# Mutating a minibinder against a Mesotoga head-tail connector protein

The target was the head-tail connector protein from Mesotoga.

Target sequence: MNWRAIEEGTTEPVSVSEAKDHMRITHTEEDALISSLITAARSYAEDFTRRSLITRTAEVLLDEFPEDEIWLPYMPVTSVTSIKYTDYEDTETTLDSADYIVDTYSRPPRIVCAYGETWPADTLRPINGVAIRYECGGSVPEPIKQGILMHVAHLYEHREAVYTGYTLITTMPLGLEALYWPFRVWGW

Starting binder: DKMEESLEIVSELLEKYPGDEPLRLFYDLVLEYYDKRDKLSKRRIENFYEGAIYVRRAAKEEANR

Co-folded model of the target and the binder:
């Protein structure tokens, strides 16, 4: 299974202004740094929780259709745009949306065949024969938002270590992952 | 009672790490949901418990370094 973002929204879960208010910073000289720390903290929270915390158009690539359900990474899923498959002759077909049902309530979200339908039995190209395009993200539970603010403040206080060639996420408070834990999506 | 056990675990950890803001917020969440635990699904209760167990293990590993 391969996943990629096709388009990413520009609105982070917290603004630079909100982060500065949390840290009681009144100048603008480090706004670019703070913006990058927000992105790093949000990316960490996304990876840990398996949630998309910004809006995205995303694509899942499968080599073949599964027997039963197609599970979608990163919740919430707001809509499925298309399911396409490419046969061994590079002919692309778009599945009729009437042939499948999207369950955005399950964790993780899933797609099943509509009643009386089955996934195509066509011989697909060897890799990435199935492409599912969907819209996800943008819903941020308040504790995750607060966790991101705290994570940014921690990175900012330790910013010298971050700039000397270490990863932005190597220093974090002990309780941050516990705070995120109730919001993790399992099933992968 | 897993919510009660979660509260005990996090309370003990806060005594050792009183300045950890995310841990304090997690404690506040556990306490809030403890008060209304009769309305929680079993899975949601388990998620809080697993978080508490996770941070206890992480703290133990940190102390052993």
């Amino acid at each position: 299974m391969n996943w990629r973002a096709i388009e990413e929204g520009t609105t982070e879960p917290v603004s630079v202004s909100e982060a500065k208010d949390h840290m009681r910073i009144t100048h603008t000289e480090e706004d670019a740094l703070i913006s990058s720390l927000i992105t790093a903290a949000r990316s960490y929270a996304e990876d840990f929780t398996r949630r998309s915390l910004i809006t995205r158009t995303a694509e899942v690539l499968l080599d073949e259709f599964p027997e039963d359900e197609i599970w979608l990474p990163y919740m919430p899923v707001t809509s499925v745009t298309s399911i396409k498959y490419t046969d061994y002759e590079d002919t692309e077909t778009t599945l009729d949306s009437a042939d499948y049902i999207v369950d955005t309530y399950s964790r993780p979200p899933r797609i099943v065949c509509a009643y009386g339908e089955t996934w195509p039995a066509d011989t697909l190209r060897p890799i990435n024969g199935v492409a599912i395009r969907y819209e996800c993200g943008g819903s941020v539970p308040e504790p995750i938002k607060q966790g991101i603010l705290m994570h940014v403040a921690h990175l900012y206080e330790h910013r010298e270590a971050v700039y000397t060639g270490y990863t932005l996420i190597t220093t974090m408070p002990l309780g941050l992952e516990a705070l995120y834990w109730p919001f993790r999506v399992w099933g992968w | 009672d897993k919510m009660e056990e979660s509260l005990e675990i996090v309370s003990e950890l806060l005594e050792k790490y009183p300045g950890d803001e995310p841990l304090r917020l997690f404690y506040d969440l556990v306490l809030e949901y403890y008060d209304k635990r009769d309305k929680l699904s079993k899975r949601r209760i388990e998620n809080f418990y697993e978080g508490a167990i996770y941070v206890r293990r992480a703290a133990k590993e940190e102390a052993n370094r």

All structures and outcomes here were predicted by computer, and none was checked by experiment.

## The binder's second and third helices

Taken on its own, V30T appeared to favor predicted binding over the starting design. Neither valine nor threonine at this site in the binder's second helix made steady target contact, so the contacts did not explain the gain. The mutant became the baseline, the best design so far, on which further mutations were made.

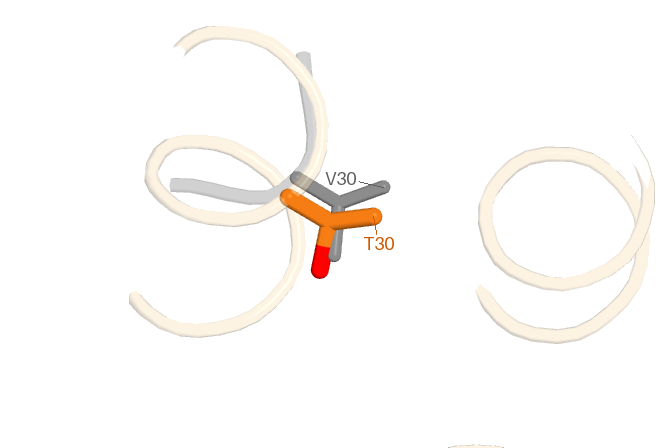
V30T has no target residue near enough to draw; close-ups show old side chains in gray, new ones in orange and target residues in blue. Dashes in these pictures mark polar contacts in a single prediction; only those that persist from model to model count as bonds in the text.

For D35L+Y54H, the model expected binding to rise. Position 35, in the second helix, had no steady target contact before or after. In the third helix, H54 hydrogen-bonded to target E177 and packed against it and target W181, just as tyrosine had. Both side chains combine a flat ring with a hydrogen-bond donor, which probably suits an acid beside a tryptophan. The source of the gain was unclear, and both mutations joined the baseline.

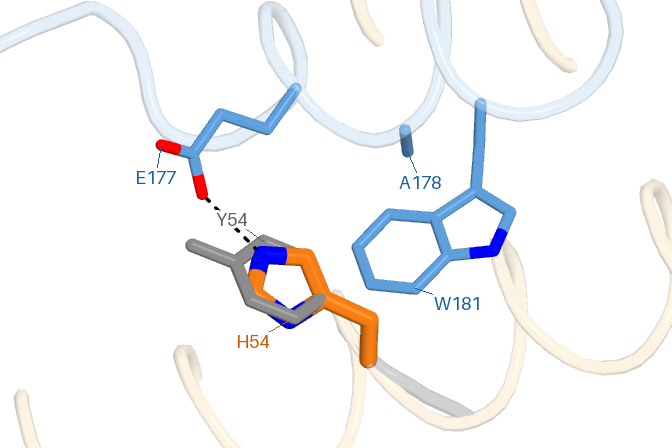
Y54H with target E177, A178 and W181.

## The binder loop and the start of the second helix

In this binder, D20N+E21N sharply reduced predicted binding. D20, in the loop, had packed against target P173 and L174 and hydrogen-bonded to the backbone of target L174 and G175. N20 bonded to the backbone of target T171 instead, while N21 only grazed target M150, on which glutamate had rested. Binder P22 and L23 also lost contacts, suggesting that this end of the interface had shifted unfavorably. The baseline stayed.

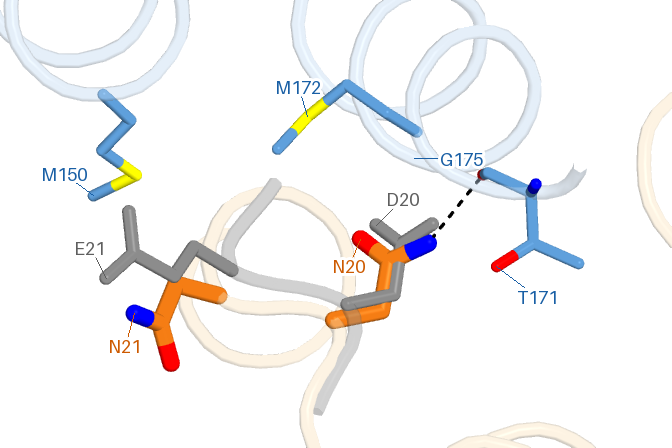
D20N+E21N with target M150, T171, M172 and G175, the old binder overlaid on the new pose.

The D20I+R43E mutant had a predicted affinity similar to the baseline's and was not kept. I20 still packed against target L174, but its hydrocarbon side chain could not hydrogen-bond. In the third helix, E43 lost arginine's contact with target W186. New contacts from binder R44 and N47, including a hydrogen bond from N47 to the backbone of target R184, may have compensated.

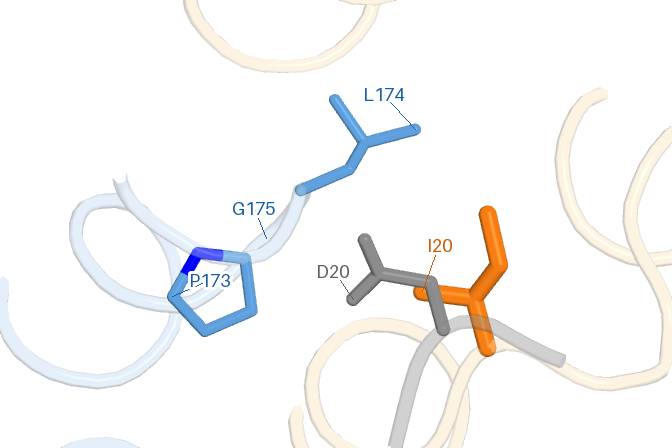
D20I with target P173, L174 and G175.

## Side chains facing the target's 174–183 stretch

Taken together, H54W+A59L appeared to strongly disfavor predicted binding, and the model could not place the mutant reliably. In the third helix, H54 had met target E177 and W181, and A59 had touched target L174. Both replacements were bulkier, so either might have crowded the interface. The pair was dropped.

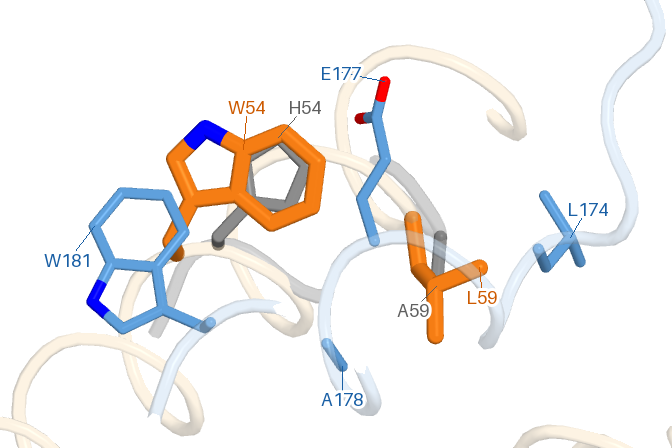
H54W+A59L with target L174, E177, A178 and W181.

For L23E, the model expected binding to fall steeply, and the binding mode became uncertain. L23, in the second helix, had lain against target G175. A charged group probably fared poorly in this snug spot, where it would have to shed water. Leucine stayed.

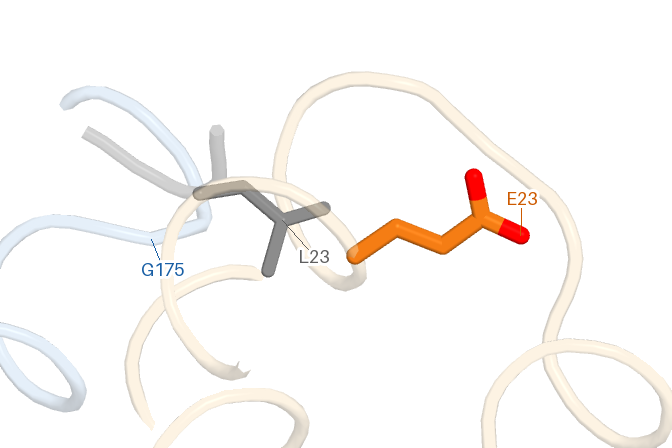
L23E with target G175, the mutant overlaid on the baseline pose.

In this binder, E21H+L29R greatly reduced predicted binding and left no trustworthy arrangement of the two proteins. Binder E21 had rested on target M150, and L29, farther along the second helix, on target P143 and F183. Arginine's charge seemed ill-suited to those nonpolar partners, although the histidine could also have been responsible. Neither was kept.

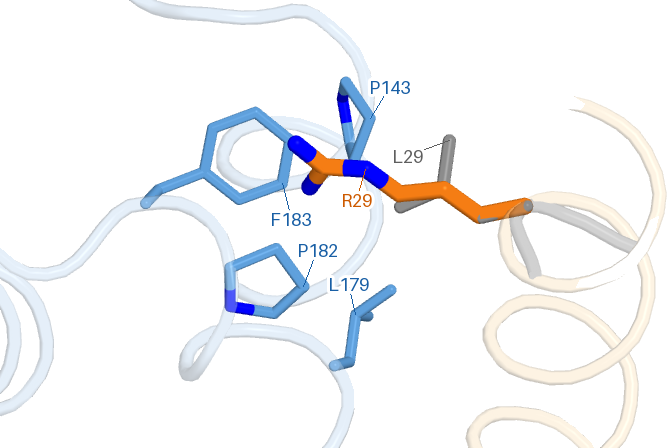
L29R with target P143, L179, P182 and F183, the mutant overlaid on the baseline pose.

The E21D mutant roughly matched the baseline in predicted affinity. Aspartate kept both the negative charge and the packing against target M150, suggesting that glutamate's extra length was dispensable. The baseline retained E21.

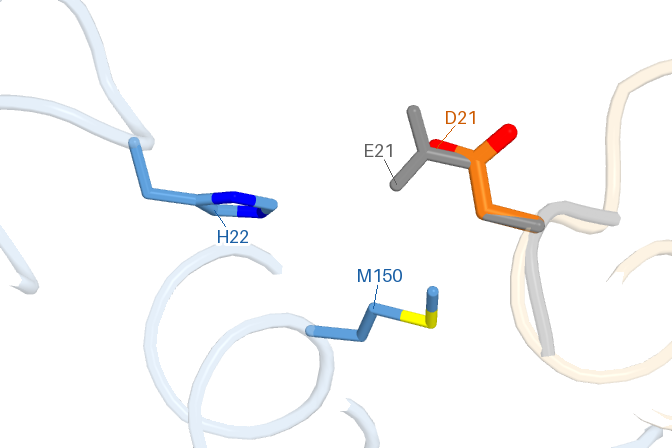
E21D with target H22 and M150.

As a pair, F26L+F48Y appeared to weigh heavily against predicted binding, and the model found no convincing way to dock the mutant. F26, in the second helix, had covered target A178, L179 and P182, while F48, in the third, also met target P182. Leucine may have underfilled this nonpolar patch, or tyrosine's hydroxyl may have intruded on it. Both phenylalanines stayed.

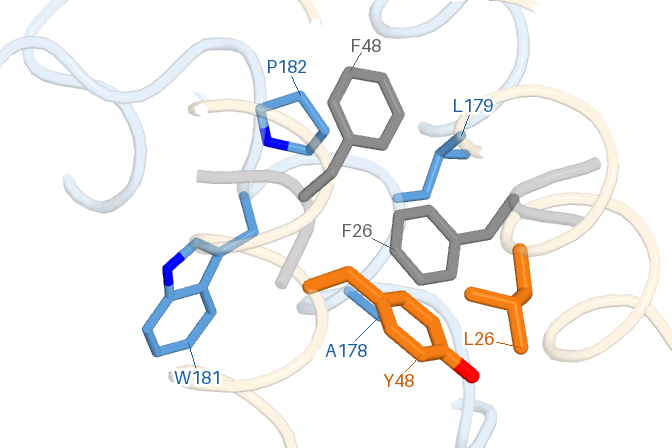
F26L+F48Y with target A178, L179, W181 and P182, the mutant overlaid on the baseline pose.

## Around target L174, G175 and M150

For L23I+A58E, the model expected binding to rise. Isoleucine kept position 23 nonpolar but packed against target L174 rather than G175. In the third helix, A58 had hardly reached target L174, whereas E58 lay along it and hydrogen-bonded to the backbone of target G175. Meanwhile, binder D20 lost its backbone hydrogen bonds, so E58 seemed to take over its role: a carboxylate is a good partner for an exposed backbone NH. The mutations' separate contributions were unknown, and both entered the baseline.

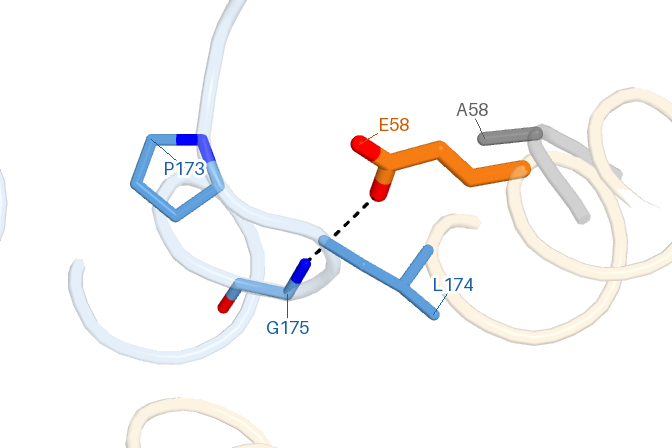
A58E with target P173, L174 and G175.

In this binder, P22F+Y33G severely reduced predicted binding. P22, near the start of the second helix, had nestled against target M150, L174 and G175. F22 exchanged target L174 for P173 and L176, and binder E58 ended up near the similarly charged target E177. Position 33 made no steady target contact either way, though glycine can destabilize a helix. The mutant was discarded.

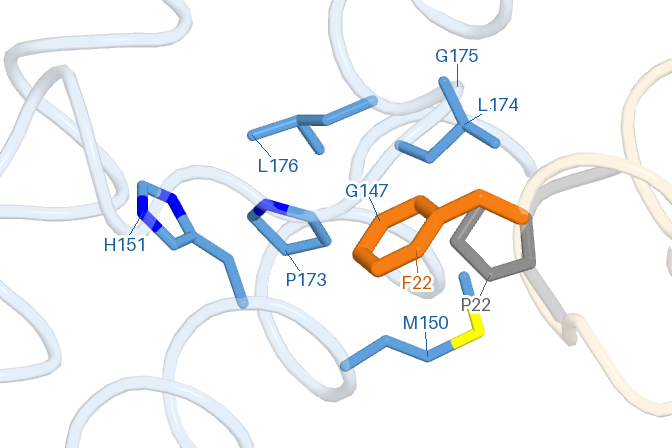
P22F with target G147, M150, H151 and residues 173–176.

The P22F+R44E mutant had a far lower predicted affinity than the baseline. R44, in the third helix, had sat near the positive target R107, and glutamate removed that likely repulsion without forming a steady contact. F22 made the same contacts as in the previous mutant, while binder D20 lost target L174 and binder F26 lost target L179. Any electrostatic relief was apparently insufficient, and the baseline stood.

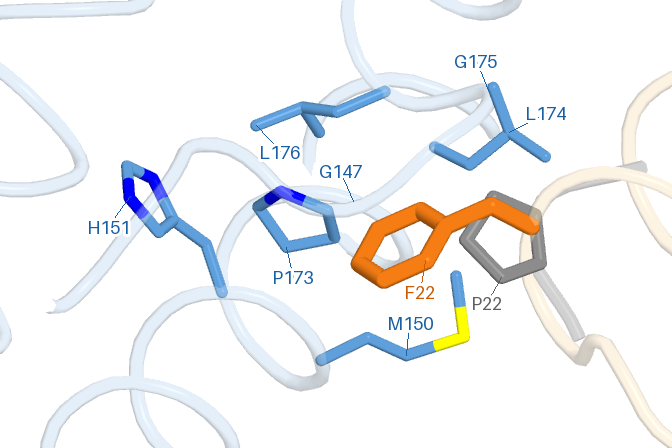
P22F, from the P22F+R44E mutant, with target G147, M150, H151 and residues 173–176.

In combination, Y17F+P22F appeared to strongly disfavor predicted binding and left the binder's placement in doubt. Y17, in the loop, had packed against target L174. Phenylalanine kept the ring and removed only the hydroxyl, making the recurring P22F the likelier cause. Neither was retained.

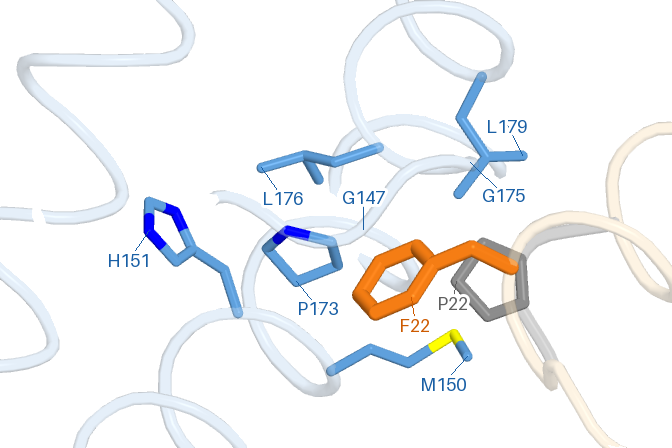
P22F, from the Y17F+P22F mutant, with target G147, M150, H151, P173, G175, L176 and L179.

For E21M+F48Y, the model expected binding to drop sharply and offered no dependable complex. Methionine removed the binder's charge beside target M150, and tyrosine again added a hydroxyl where binder F48 had met target P182. Both mutants containing F48Y had now fared poorly, but it was never tested alone. The baseline was unchanged.

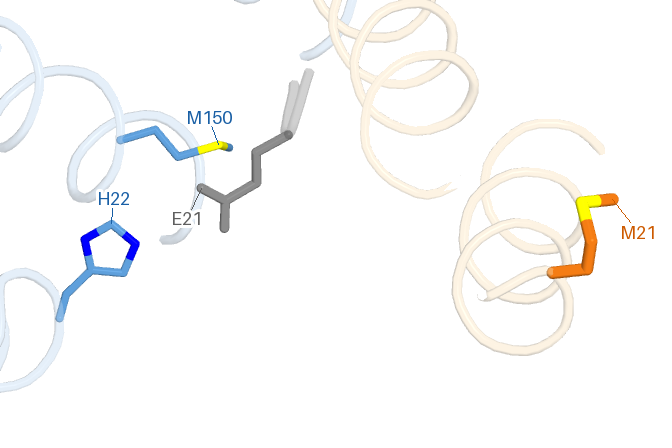
E21M with target H22 and M150, the mutant overlaid on the baseline pose.

In this binder, P22F alone greatly reduced predicted binding, showing that it was enough to account for the losses in the pairs containing it. The ring again touched target M150, P173, G175 and L176, but binder D20, E21 and L25 lost their respective contacts with target L174, M150 and Q146. Compact, rigid proline suits the first turn of a helix, and the larger ring probably displaced its neighbors. P22 stayed.

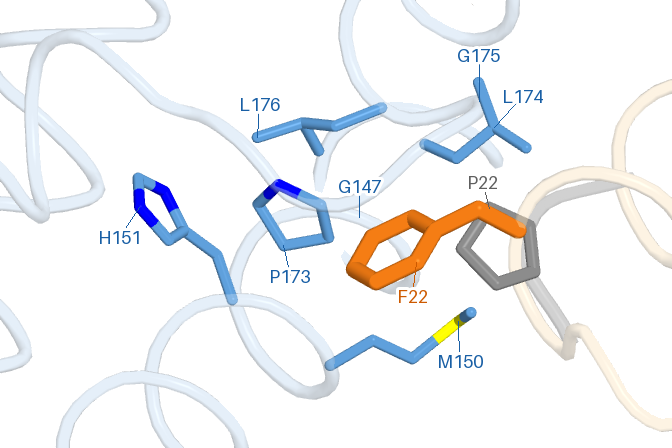
The single mutation P22F with target G147, M150, H151 and residues 173–176.

## The third helix against target A178 and W181

The E50L+V55M mutant fell far below the baseline in predicted affinity, and its position on the target was unresolved. Binder E50 had packed against target W181 and hydrogen-bonded to it, a bond that leucine's side chain cannot make. Binder V55 had fitted against target G175 and A178, where methionine may have been too long. Either could explain the loss, and both were dropped.

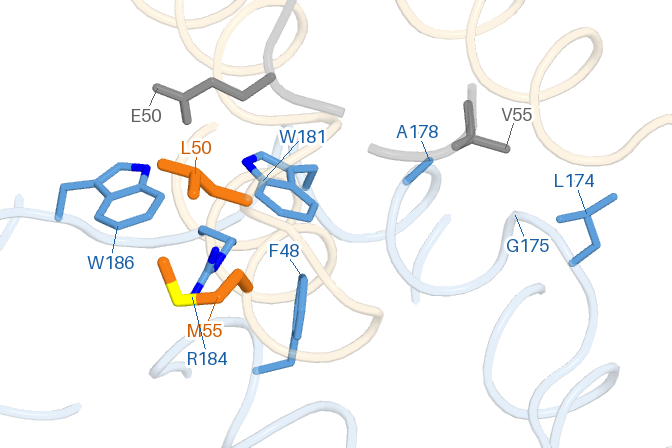
E50L+V55M with the target's F48, L174, G175, A178, W181, R184 and W186, the mutant overlaid on the baseline pose.

Taken on its own, V55L appeared to be neutral for predicted binding. Leucine kept the contact with target A178 but not G175. Binder A59 lost target L174, while binder N47 gained a hydrogen bond to the backbone of target P182. The site apparently tolerated a slightly larger branched side chain, but valine stayed.

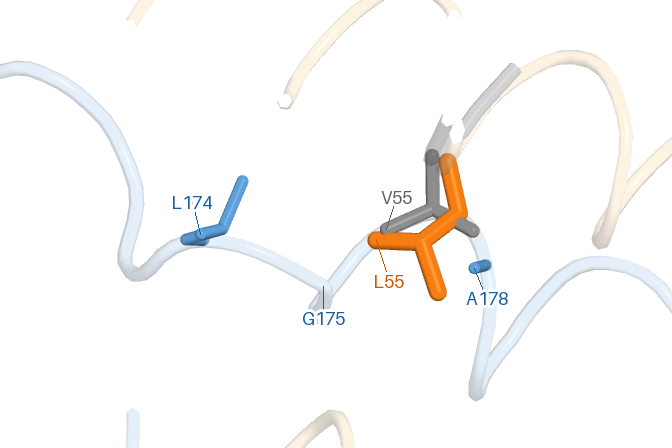
V55L with target L174, G175 and A178.

## What the target wants from a binder

The best design carried L23I+V30T+D35L+Y54H+A58E. It was predicted to bind far better than the starting binder, with a confidently modelled interface.

Final binder: DKMEESLEIVSELLEKYPGDEPIRLFYDLTLEYYLKRDKLSKRRIENFYEGAIHVRREAKEEANR

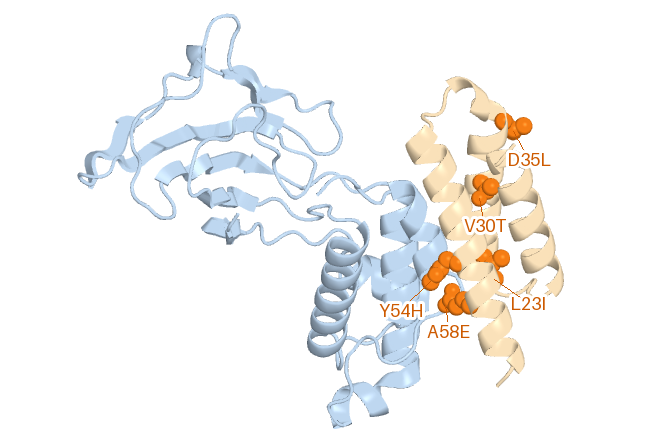
The final complex, with the target in pale blue, the binder in pale orange and side chains that differ from the start as orange spheres.

The predictions favored a close-fitting nonpolar center. Binder P22 and I23 met the loop around target L174, binder L25, F26 and F48 covered the surface formed by target M150, A178, L179 and P182, and binder L29 rested on target P143 and F183. Valine or leucine served at position 55, against target A178.

Around that center, the predictions favored hydrogen-bonding side chains: binder E58 for the backbone of target G175, H54 for target E177, E50 for target W181, and N47 for target W186 and the R184 backbone. Either acid served at binder position 21.

The clearest things to avoid were a bulky ring at binder position 22 and a negative charge at 23. Poor predictions for paired mutations also suggested caution, less conclusively, about removing the acid at 21, shrinking F26, charging position 29, adding a hydroxyl at 48, making 50 nonpolar, placing methionine at 55, or putting tryptophan at 54 or leucine at 59.